# Nanobody mutations against a DUF5071 protein

The target is a DUF5071 domain-containing protein from Bacillales.

Target sequence: MDHLREYLPKDKHDFESVAVLKGLEREKITELIPNLLEWLRDMNWPIAAEIARLLLRYPEEVIPHLWMVLRSGDEIWKYWCLEYLVGELPRIHFLVFKEELERIANQPTRGEELEEVHSAARRVLEFFGTN

Starting nanobody, numbered sequentially along its chain: QVQLVESGGGLVQSGDSLRLSCTASGRSISGFILGWYRQAPGKRRELVADIFDPDLIQYADSVKGRFTISRDNTKDTVYLQMNSLKPEDTAVYYCNALDLLTGDQYWGKGTQVTVSS

Predicted starting complex, target first:
């Protein structure tokens, strides 16, 4: 575990580390998922979109972590994970989130409403409803 | 389906410890996210702790360092060890199980925890 931390990006501009991550074997990436998801707390960070695309190569392994984000109190993180991960999942995996997305879209908490998480949930539901 | 039964609630004094248990029946919950929620009078139900496996656990900020969630898949049981209890921890505590394959959630009926000064 600690030896795998050397693969993590050093800062928000470290595209070279992201390129190395794309070459790692599945087992190593799977152990790093929690650390990589931290970069989606702010999608304005230059490497964040590349990390999201990397995570989508392992959709089954990301699902438990996405649930933990959705059940967290960090509404901005939820917003970005809906936009960049849940909304890009294969349909078979999206379906596991459908009921929770409907709850967020129709019965958001105060925080979800303030941070537009309900709007992100609606966009994801709409995308999968037309595809 | 999955039925969840909580036990271990009660009346305790501030500073005491209490251990909640929640046992599932119907199907194995080994592939589920298990959690504890609580609801105080006049408040919304809030997450206390979630566990998927020993390396994927989260806690509400208000309980970090005092509460510990654990699970025993061989008994289909999730536990909440609550130490250094405060009056603010008074609530009905609900067990939750989330099936990662379907997104279905199951809830227990709750167990009352009351912490007196």
């Amino acid at each position: 575990m600690d030896h795998l931390r050397e693969y993590l990006p050093k800062d928000k501009h470290d595209f070279e580390s992201v390129a190395v991550l794309k070459g790692l074997e599945r087992e190593k990436i799977t152990e790093l998922i929690p650390n990589l998801l931290e970069w989606l707390r702010d999608m304005n960070w230059p490497i964040a979109a590349e990390i999201a695309r990397l995570l989508l190569r392992y959709p089954e392994e990301v699902i438990p972590h996405l649930w933990m984000v959705l059940r967290s109190g960090d509404e901005i993180w939820k917003y970005w994970c809906l936009e960049y991960l849940v909304g890009e999942l294969p349909r078979i995996h999206f379906l596991v989130f459908k009921e929770e997305l409907e709850r967020i879209a129709n019965q958001p908490t105060r925080g979800e409403e303030l941070e537009e998480v309900h709007s992100a949930a609606r966009r994801v539901l709409e995308f999968f409803g037309t595809n | 389906q999955v039925q969840l039964v909580e036990s271990g609630g009660g009346l305790v004094q501030s500073g005491d410890s209490l251990r909640l248990s929640c046992t599932a029946s119907g199907r194995s919950i080994s592939g589920f996210i298990l959690g504890w929620y609580r609801q105080a009078p006049g408040k919304r139900r809030e997450l206390v702790a979630d566990i998927f496996d020993p390396d994927l656990i989260q806690y509400a900020d208000s309980v970090k360092g005092r509460f510990t969630i654990s699970r025993d898949n061989t008994k289909d049981t999730v536990y909440l060890q609550m130490n250094s209890l405060k009056p603010e921890d008074t609530a009905v505590y609900y067990c939750n199980a989330l099936d990662l394959l379907t997104g279905d959630q199951y809830w227990g009926k709750g167990t009352q925890v009351t912490v007196s000064s």

All structures and binding outcomes here are predictions from a modeled interface, not measurements.

## Round 1: Leu100Pro and Gly103Leu

What happens when the binder's CDR3 loop takes a proline at 100 and a leucine at 103? The result is a large predicted loss. Leu100 originally rests against target Pro64 and Trp67, while Gly103 grazes target Trp67, Val96 and Glu99. The variant cannot be placed reliably. Both mutations restrict the backbone, so either might distort the loop.

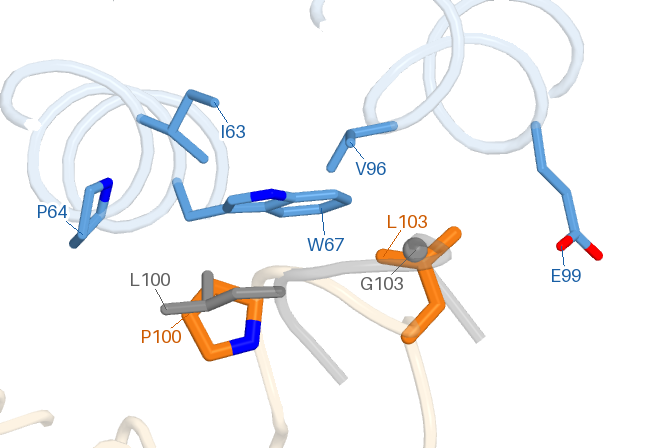
Leu100Pro and Gly103Leu, with old side chains gray, new ones orange, and target residues including Pro64, Trp67 and Val96 blue. Each close-up shows one of several predicted models, with close polar atoms joined by dashes; a bond that most other predictions lack is treated as absent in the text.

## Round 2: Leu101Tyr and Asp104Asn

Does CDR3 benefit from an aromatic ring at 101 and a neutral amide at 104? Predicted binding is about the same, so the start remains the running best. Leu101 only brushes target Val96, whereas tyrosine settles against target Ile63. Asparagine removes a negative charge near target Glu99. Both look helpful, and the contacts do not explain the flat result.

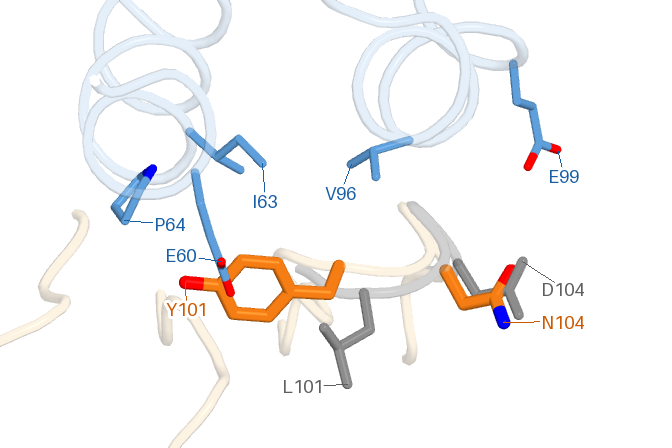
Leu101Tyr and Asp104Asn with target Ile63, Val96 and Glu99.

## Round 3: Asp50Leu and Phe52Gly

How does CDR2 respond to leucine at 50 and glycine at 52? The calculation strongly disfavors the pair. Asp50 lies against target Met68 and forms a salt bridge with target Arg71, while Phe52 covers target Pro64. No dependable binding arrangement emerges for the variant, plausibly because leucine cannot pair with a charge and glycine has no side chain to replace the ring.

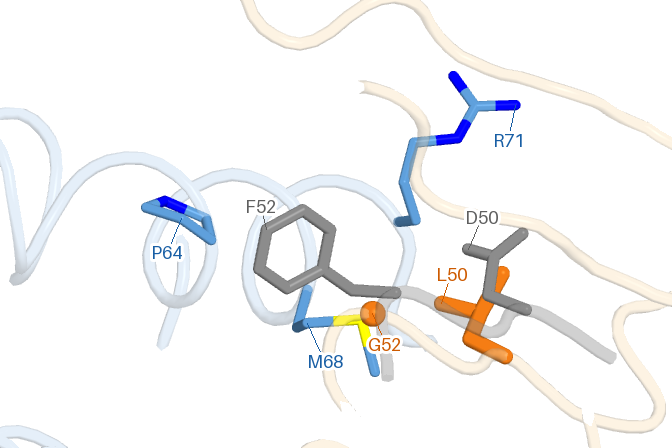
Asp50Leu and Phe52Gly with target Pro64, Met68 and Arg71.

## Round 4: Leu100Pro and Asp104Lys

What if proline at 100 comes with lysine at 104? This is a predicted gain, and both mutations enter the running best. Pro100 keeps leucine's contact with target Pro64 and trades packing against target Trp67 for a hydrogen bond from its own backbone to that residue. Binder Leu56 loses touch with target Pro64. Lys104 has no lasting partner but may relieve repulsion from target Glu99.

Neither mutation can take sole credit, though proline's acceptance here casts suspicion on Gly103Leu in round 1.

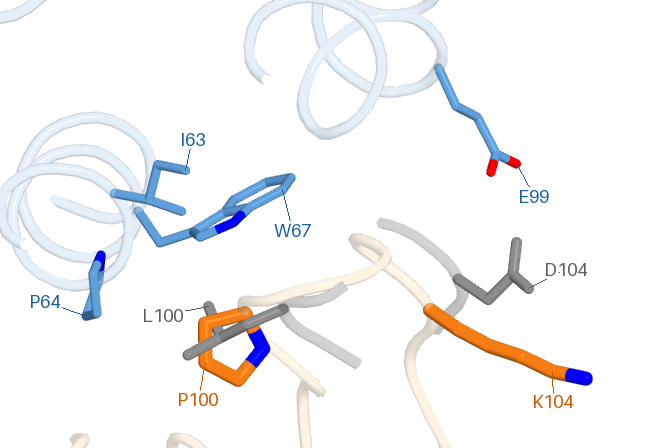
Leu100Pro and Asp104Lys with target Pro64, Trp67 and Glu99.

## Round 5: Ile51Arg and Phe52Val

Do arginine at 51 and valine at 52 suit CDR2? This variant is expected to be a much weaker binder. Ile51 skims target Met68, and arginine finds no stable contact. Position 52 leaves target Pro64 for Met68, which loses its contacts with binder Ile33 and Asp50. The smaller side chain may upset the local packing, although the added charge could also matter.

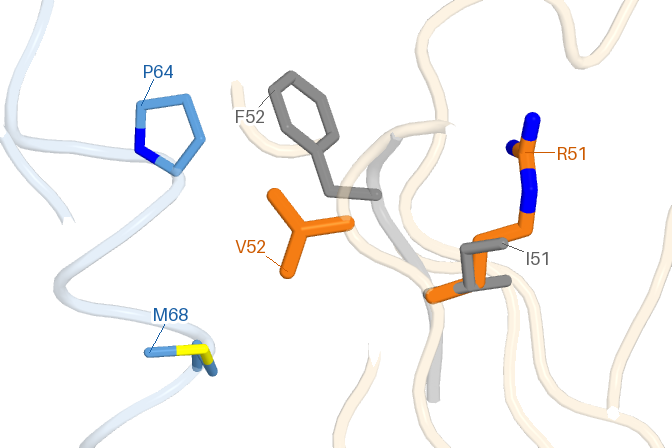
Ile51Arg and Phe52Val with target Pro64 and Met68.

## Round 6: Gln58Tyr and Pro100Leu

What follows from tyrosine at CDR2 position 58 and a return to leucine at 100? The combination is computed to be highly unfavorable. Gln58 hydrogen-bonds to the backbone of target Met68 and nestles against target Met68 and Ser72, which tyrosine hardly touches. Leu100 regains packing against target Trp67 but gives up the backbone hydrogen bond. These losses apparently outweigh new contacts, including a bond from binder Gln105 to target Arg71.

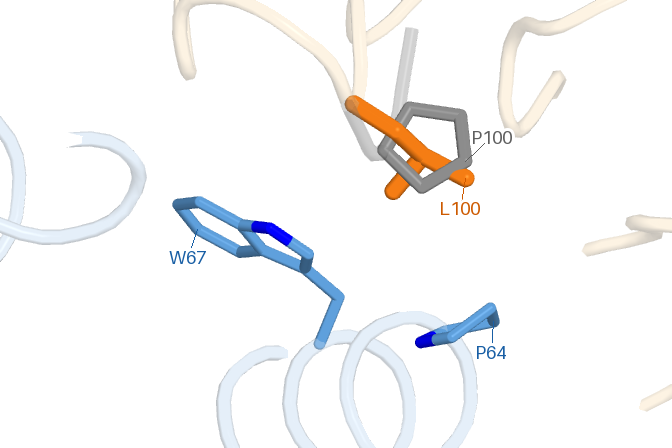
Pro100Leu with target Pro64 and Trp67.

## Round 7: Asn96Tyr and Leu101His

How do tyrosine at 96 and histidine at 101 fare in CDR3? By the model, the design is far less likely to bind. Asn96 hydrogen-bonds to target Arg71, whereas tyrosine only leans against it. His101 exchanges a glancing touch on target Val96 for packing against target Glu60 and Pro64. The lost bond is the likelier cause, though it is not tested alone.

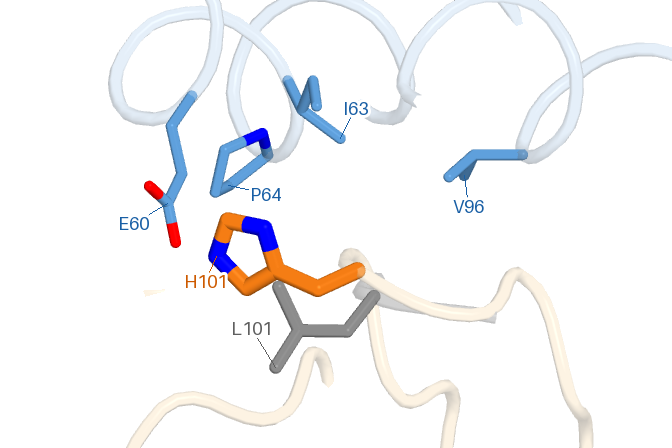
Leu101His with target Glu60, Pro64 and Val96.

## Round 8: Asp50Thr and Phe52Ser

Can two small hydroxyl residues, threonine at 50 and serine at 52, serve in CDR2? They bring a large predicted loss. Thr50 touches target Met68 and Arg71 without the salt bridge, and Ser52 meets target Met68 instead of Pro64. Binder Tyr37 also stops packing against target Arg71. New hydrogen bonds elsewhere seem unable to compensate.

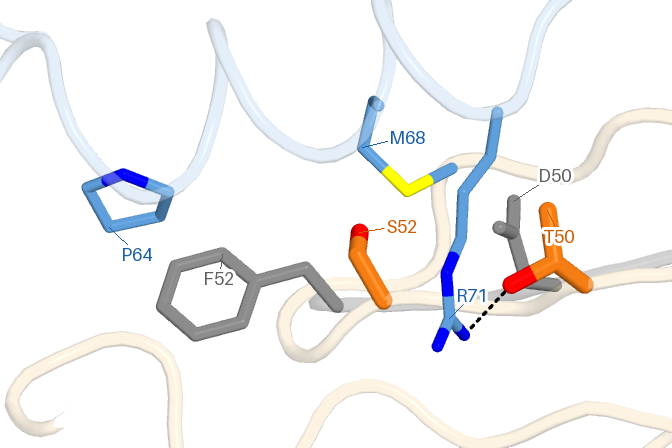
Asp50Thr and Phe52Ser with target Pro64, Met68 and Arg71.

## Round 9: Ile51Arg and Leu98Ala

What does arginine at 51 do alongside alanine at CDR3 position 98? The pair is heavily disfavored by the calculation. Position 51 stays marginal, but Leu98 lies across target Trp67 and Arg71, and alanine scarcely reaches the latter. Framework Tyr37 also loses its hydrogen bond to target Arg71, suggesting that leucine's bulk helps hold that arginine in place.

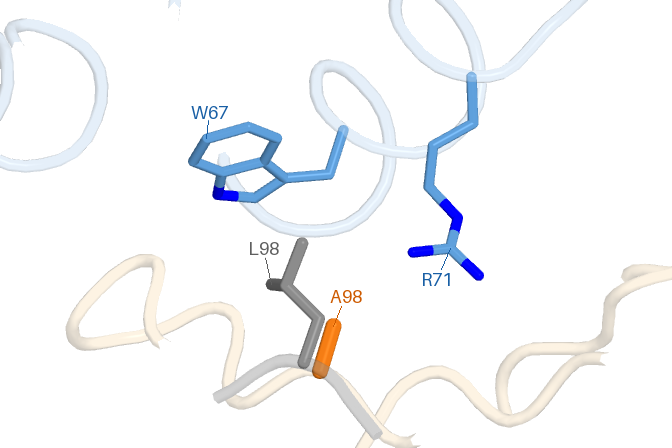
Leu98Ala with target Trp67 and Arg71.

## Round 10: Asp50Met and Leu56Ile

What about methionine at 50 and isoleucine at 56 in CDR2? A much weaker binder is expected. Met50 reaches target Met68 and Arg71 but cannot form a salt bridge. Leu56 spans target Pro34, His65 and Met68, while isoleucine, branching nearer the backbone, keeps only Pro34. The nanobody shifts, and its Gln58 loses the bond to target Met68, so the damage appears to spread.

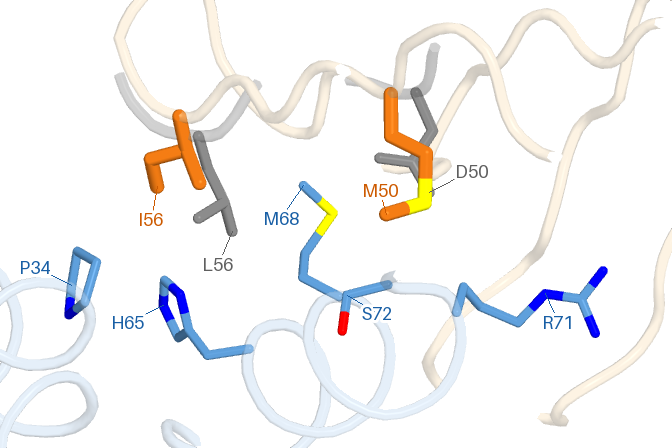
Asp50Met and Leu56Ile with target Pro34, His65, Met68 and Arg71.

## Round 11: Asp55Met and Leu101Tyr

Does methionine at CDR2 position 55 combine well with tyrosine at 101? The pair is computed to be favorable and joins the running best. Asp55 has no persistent contact, whereas Met55 lies against target Met1. Leu101 merely brushes target Val96, but Tyr101 covers target Ile63 and Pro64 and hydrogen-bonds to the backbone of target Glu60.

Tyrosine offers both a flat nonpolar face and a hydroxyl. Since it brings no predicted gain in round 2, the benefit here may come from Met55, from a loop now containing Pro100 and Lys104, or from both.

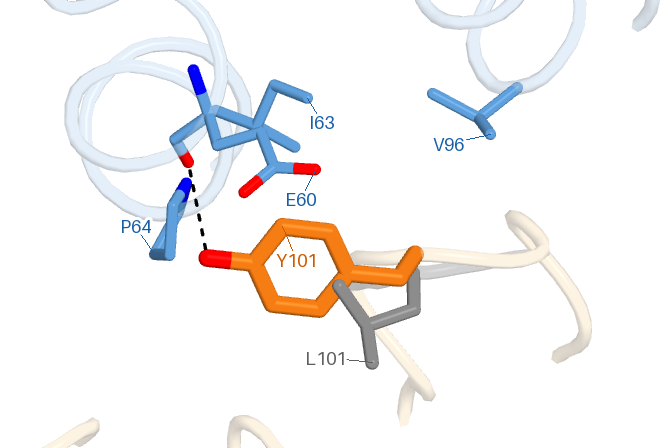
Leu101Tyr with target Glu60, Ile63 and Pro64.

## Round 12: Asp50Leu and Ile57Thr

How does leucine at 50 fare with threonine at CDR2 position 57? The model finds binding far less likely and yields no trustworthy placement. Ile57 only grazes target Met68, so removing Asp50's salt bridge to target Arg71 is the more plausible cause, this time with binder Phe52 still present.

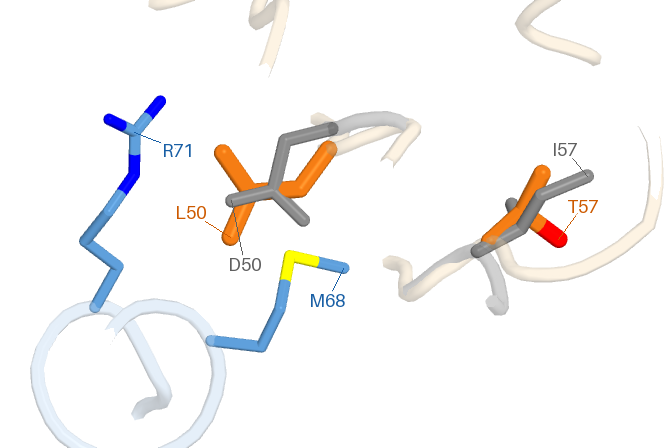
Asp50Leu and Ile57Thr, laid onto the earlier design's pose, with target Met68 and Arg71.

## Round 13: Pro100Arg and Thr102Ser

What comes of arginine at 100 and serine at 102 in CDR3? The predicted loss is large. Arg100 preserves proline's contacts with target Pro64 and Trp67, and position 102 still skims target Val96, so the direct contacts explain little. However, binder Tyr101 swaps its bond to the backbone of target Glu60 for one to the side chain, and binder Leu47 leaves target Arg71. Proline's rigidity may help position the wider interface.

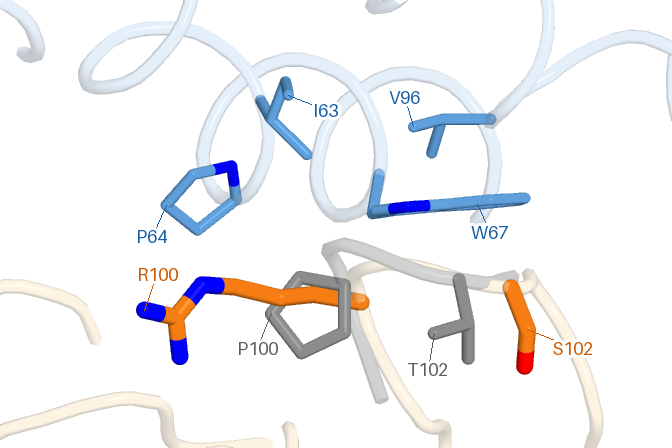
Pro100Arg and Thr102Ser with target Pro64, Trp67 and Val96.

## Round 14: Ile33Arg and Gly103Lys

Do arginine at CDR1 position 33 and lysine at CDR3 position 103 help? The calculation strongly disfavors them, and the complex is too uncertain to read. Ile33 fits against target Pro64, Trp67 and Met68, a largely nonpolar patch that probably suits a charge poorly. As in round 1, replacing Gly103 might also crowd or strain the loop.

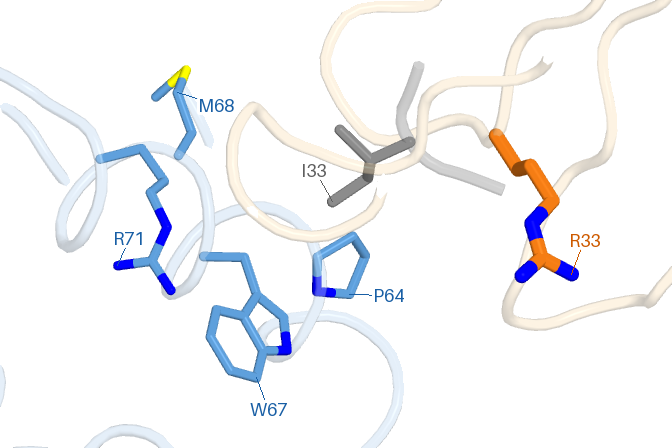
Ile33Arg with target Pro64, Trp67, Met68 and Arg71.

## Round 15: Asp50Ser and Ile57Leu

What changes with serine at 50 and leucine at 57? Computed binding holds roughly level, and the running best stands. Ser50 keeps the contact with target Met68 and replaces the salt bridge with a hydrogen bond to target Arg71. Position 57 loses its faint touch on target Met68, where binder Phe52 takes over packing from Leu56. A polar bond from position 50 may therefore suffice without a charge; the threonine and methionine variants make none.

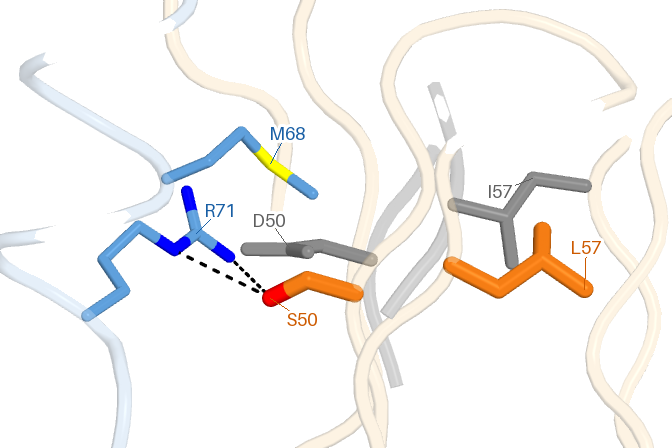
Asp50Ser and Ile57Leu with target Met68 and Arg71.

## Round 16: Gln58Asn and Tyr101Leu

What if position 58 shortens to asparagine and 101 reverts to leucine? The design is expected to be a weaker binder. Asn58 keeps the bond to target Met68's backbone and the contact with target Ser72, but no longer packs against Met68. Leu101 surrenders tyrosine's hold on target Glu60, Ile63 and Pro64. Either loss could contribute.

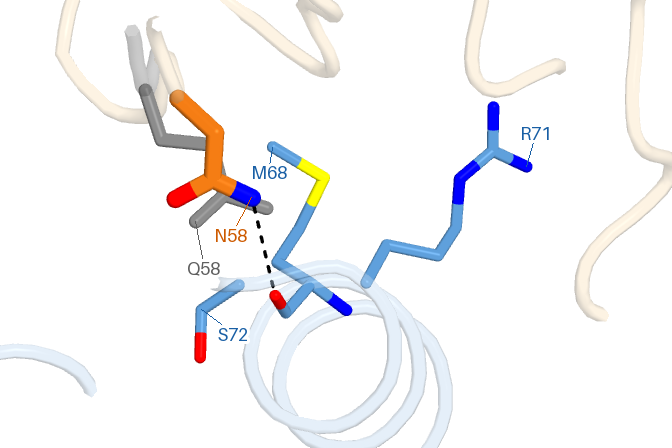
Gln58Asn with target Met68, Arg71 and Ser72.

## Round 17: Ile33Leu and Pro100Tyr

Does the interface prefer leucine at 33 and tyrosine at 100? The pair is computed to be unfavorable. Leu33 retains target Trp67 and Met68 but trades target Pro64 for Arg71. Tyr100 keeps proline's contacts and adds packing against target Trp67. Its neighbor Tyr101, however, loses both target Pro64 and the bond to target Glu60's backbone, which may cost more than the new ring supplies.

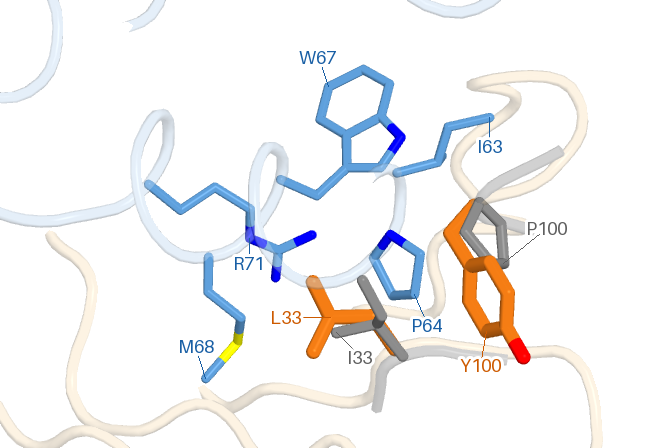
Ile33Leu and Pro100Tyr with target Pro64, Trp67, Met68 and Arg71.

## What this target wants from a binder

The best design overall carries Asp55Met, Leu100Pro, Leu101Tyr and Asp104Lys. It is a predicted gain over the start, with a confidently modeled interface.

Final sequence: QVQLVESGGGLVQSGDSLRLSCTASGRSISGFILGWYRQAPGKRRELVADIFDPMLIQYADSVKGRFTISRDNTKDTVYLQMNSLKPEDTAVYYCNALDPYTGKQYWGKGTQVTVSS

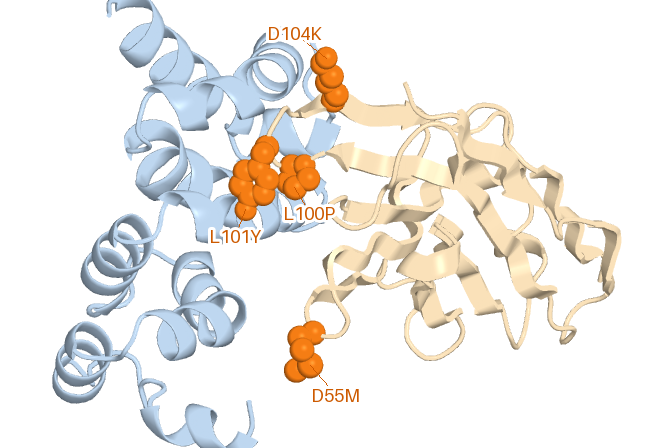
The final complex, with the target pale blue, the binder pale orange and side chains that differ from the start as orange spheres.

The predictions favor a binder that surrounds target Arg71 with polar partners: Tyr37, Asn96 and aspartate at 50, where serine appears tolerable. Binder Leu47 and Leu98 supply packing around the same arginine.

Over the target's helical patch of Pro64, His65, Trp67 and Met68, they favor nonpolar Ile33, Phe52 and Leu56, with Gln58's amide reaching the target backbone. In CDR3, they favor rigid Pro100 beside a Tyr101 that bonds to target Glu60's backbone. Met55 and Lys104 accompany predicted gains, but their separate contributions are unknown.

The calculation disfavors designs with a nonpolar residue at 50, small side chains at 52 or 98, tyrosine at 58 or 96, arginine at 33 or 51, or bulk in place of Gly103. Because every mutation comes with a partner, each of these preferences remains an inference.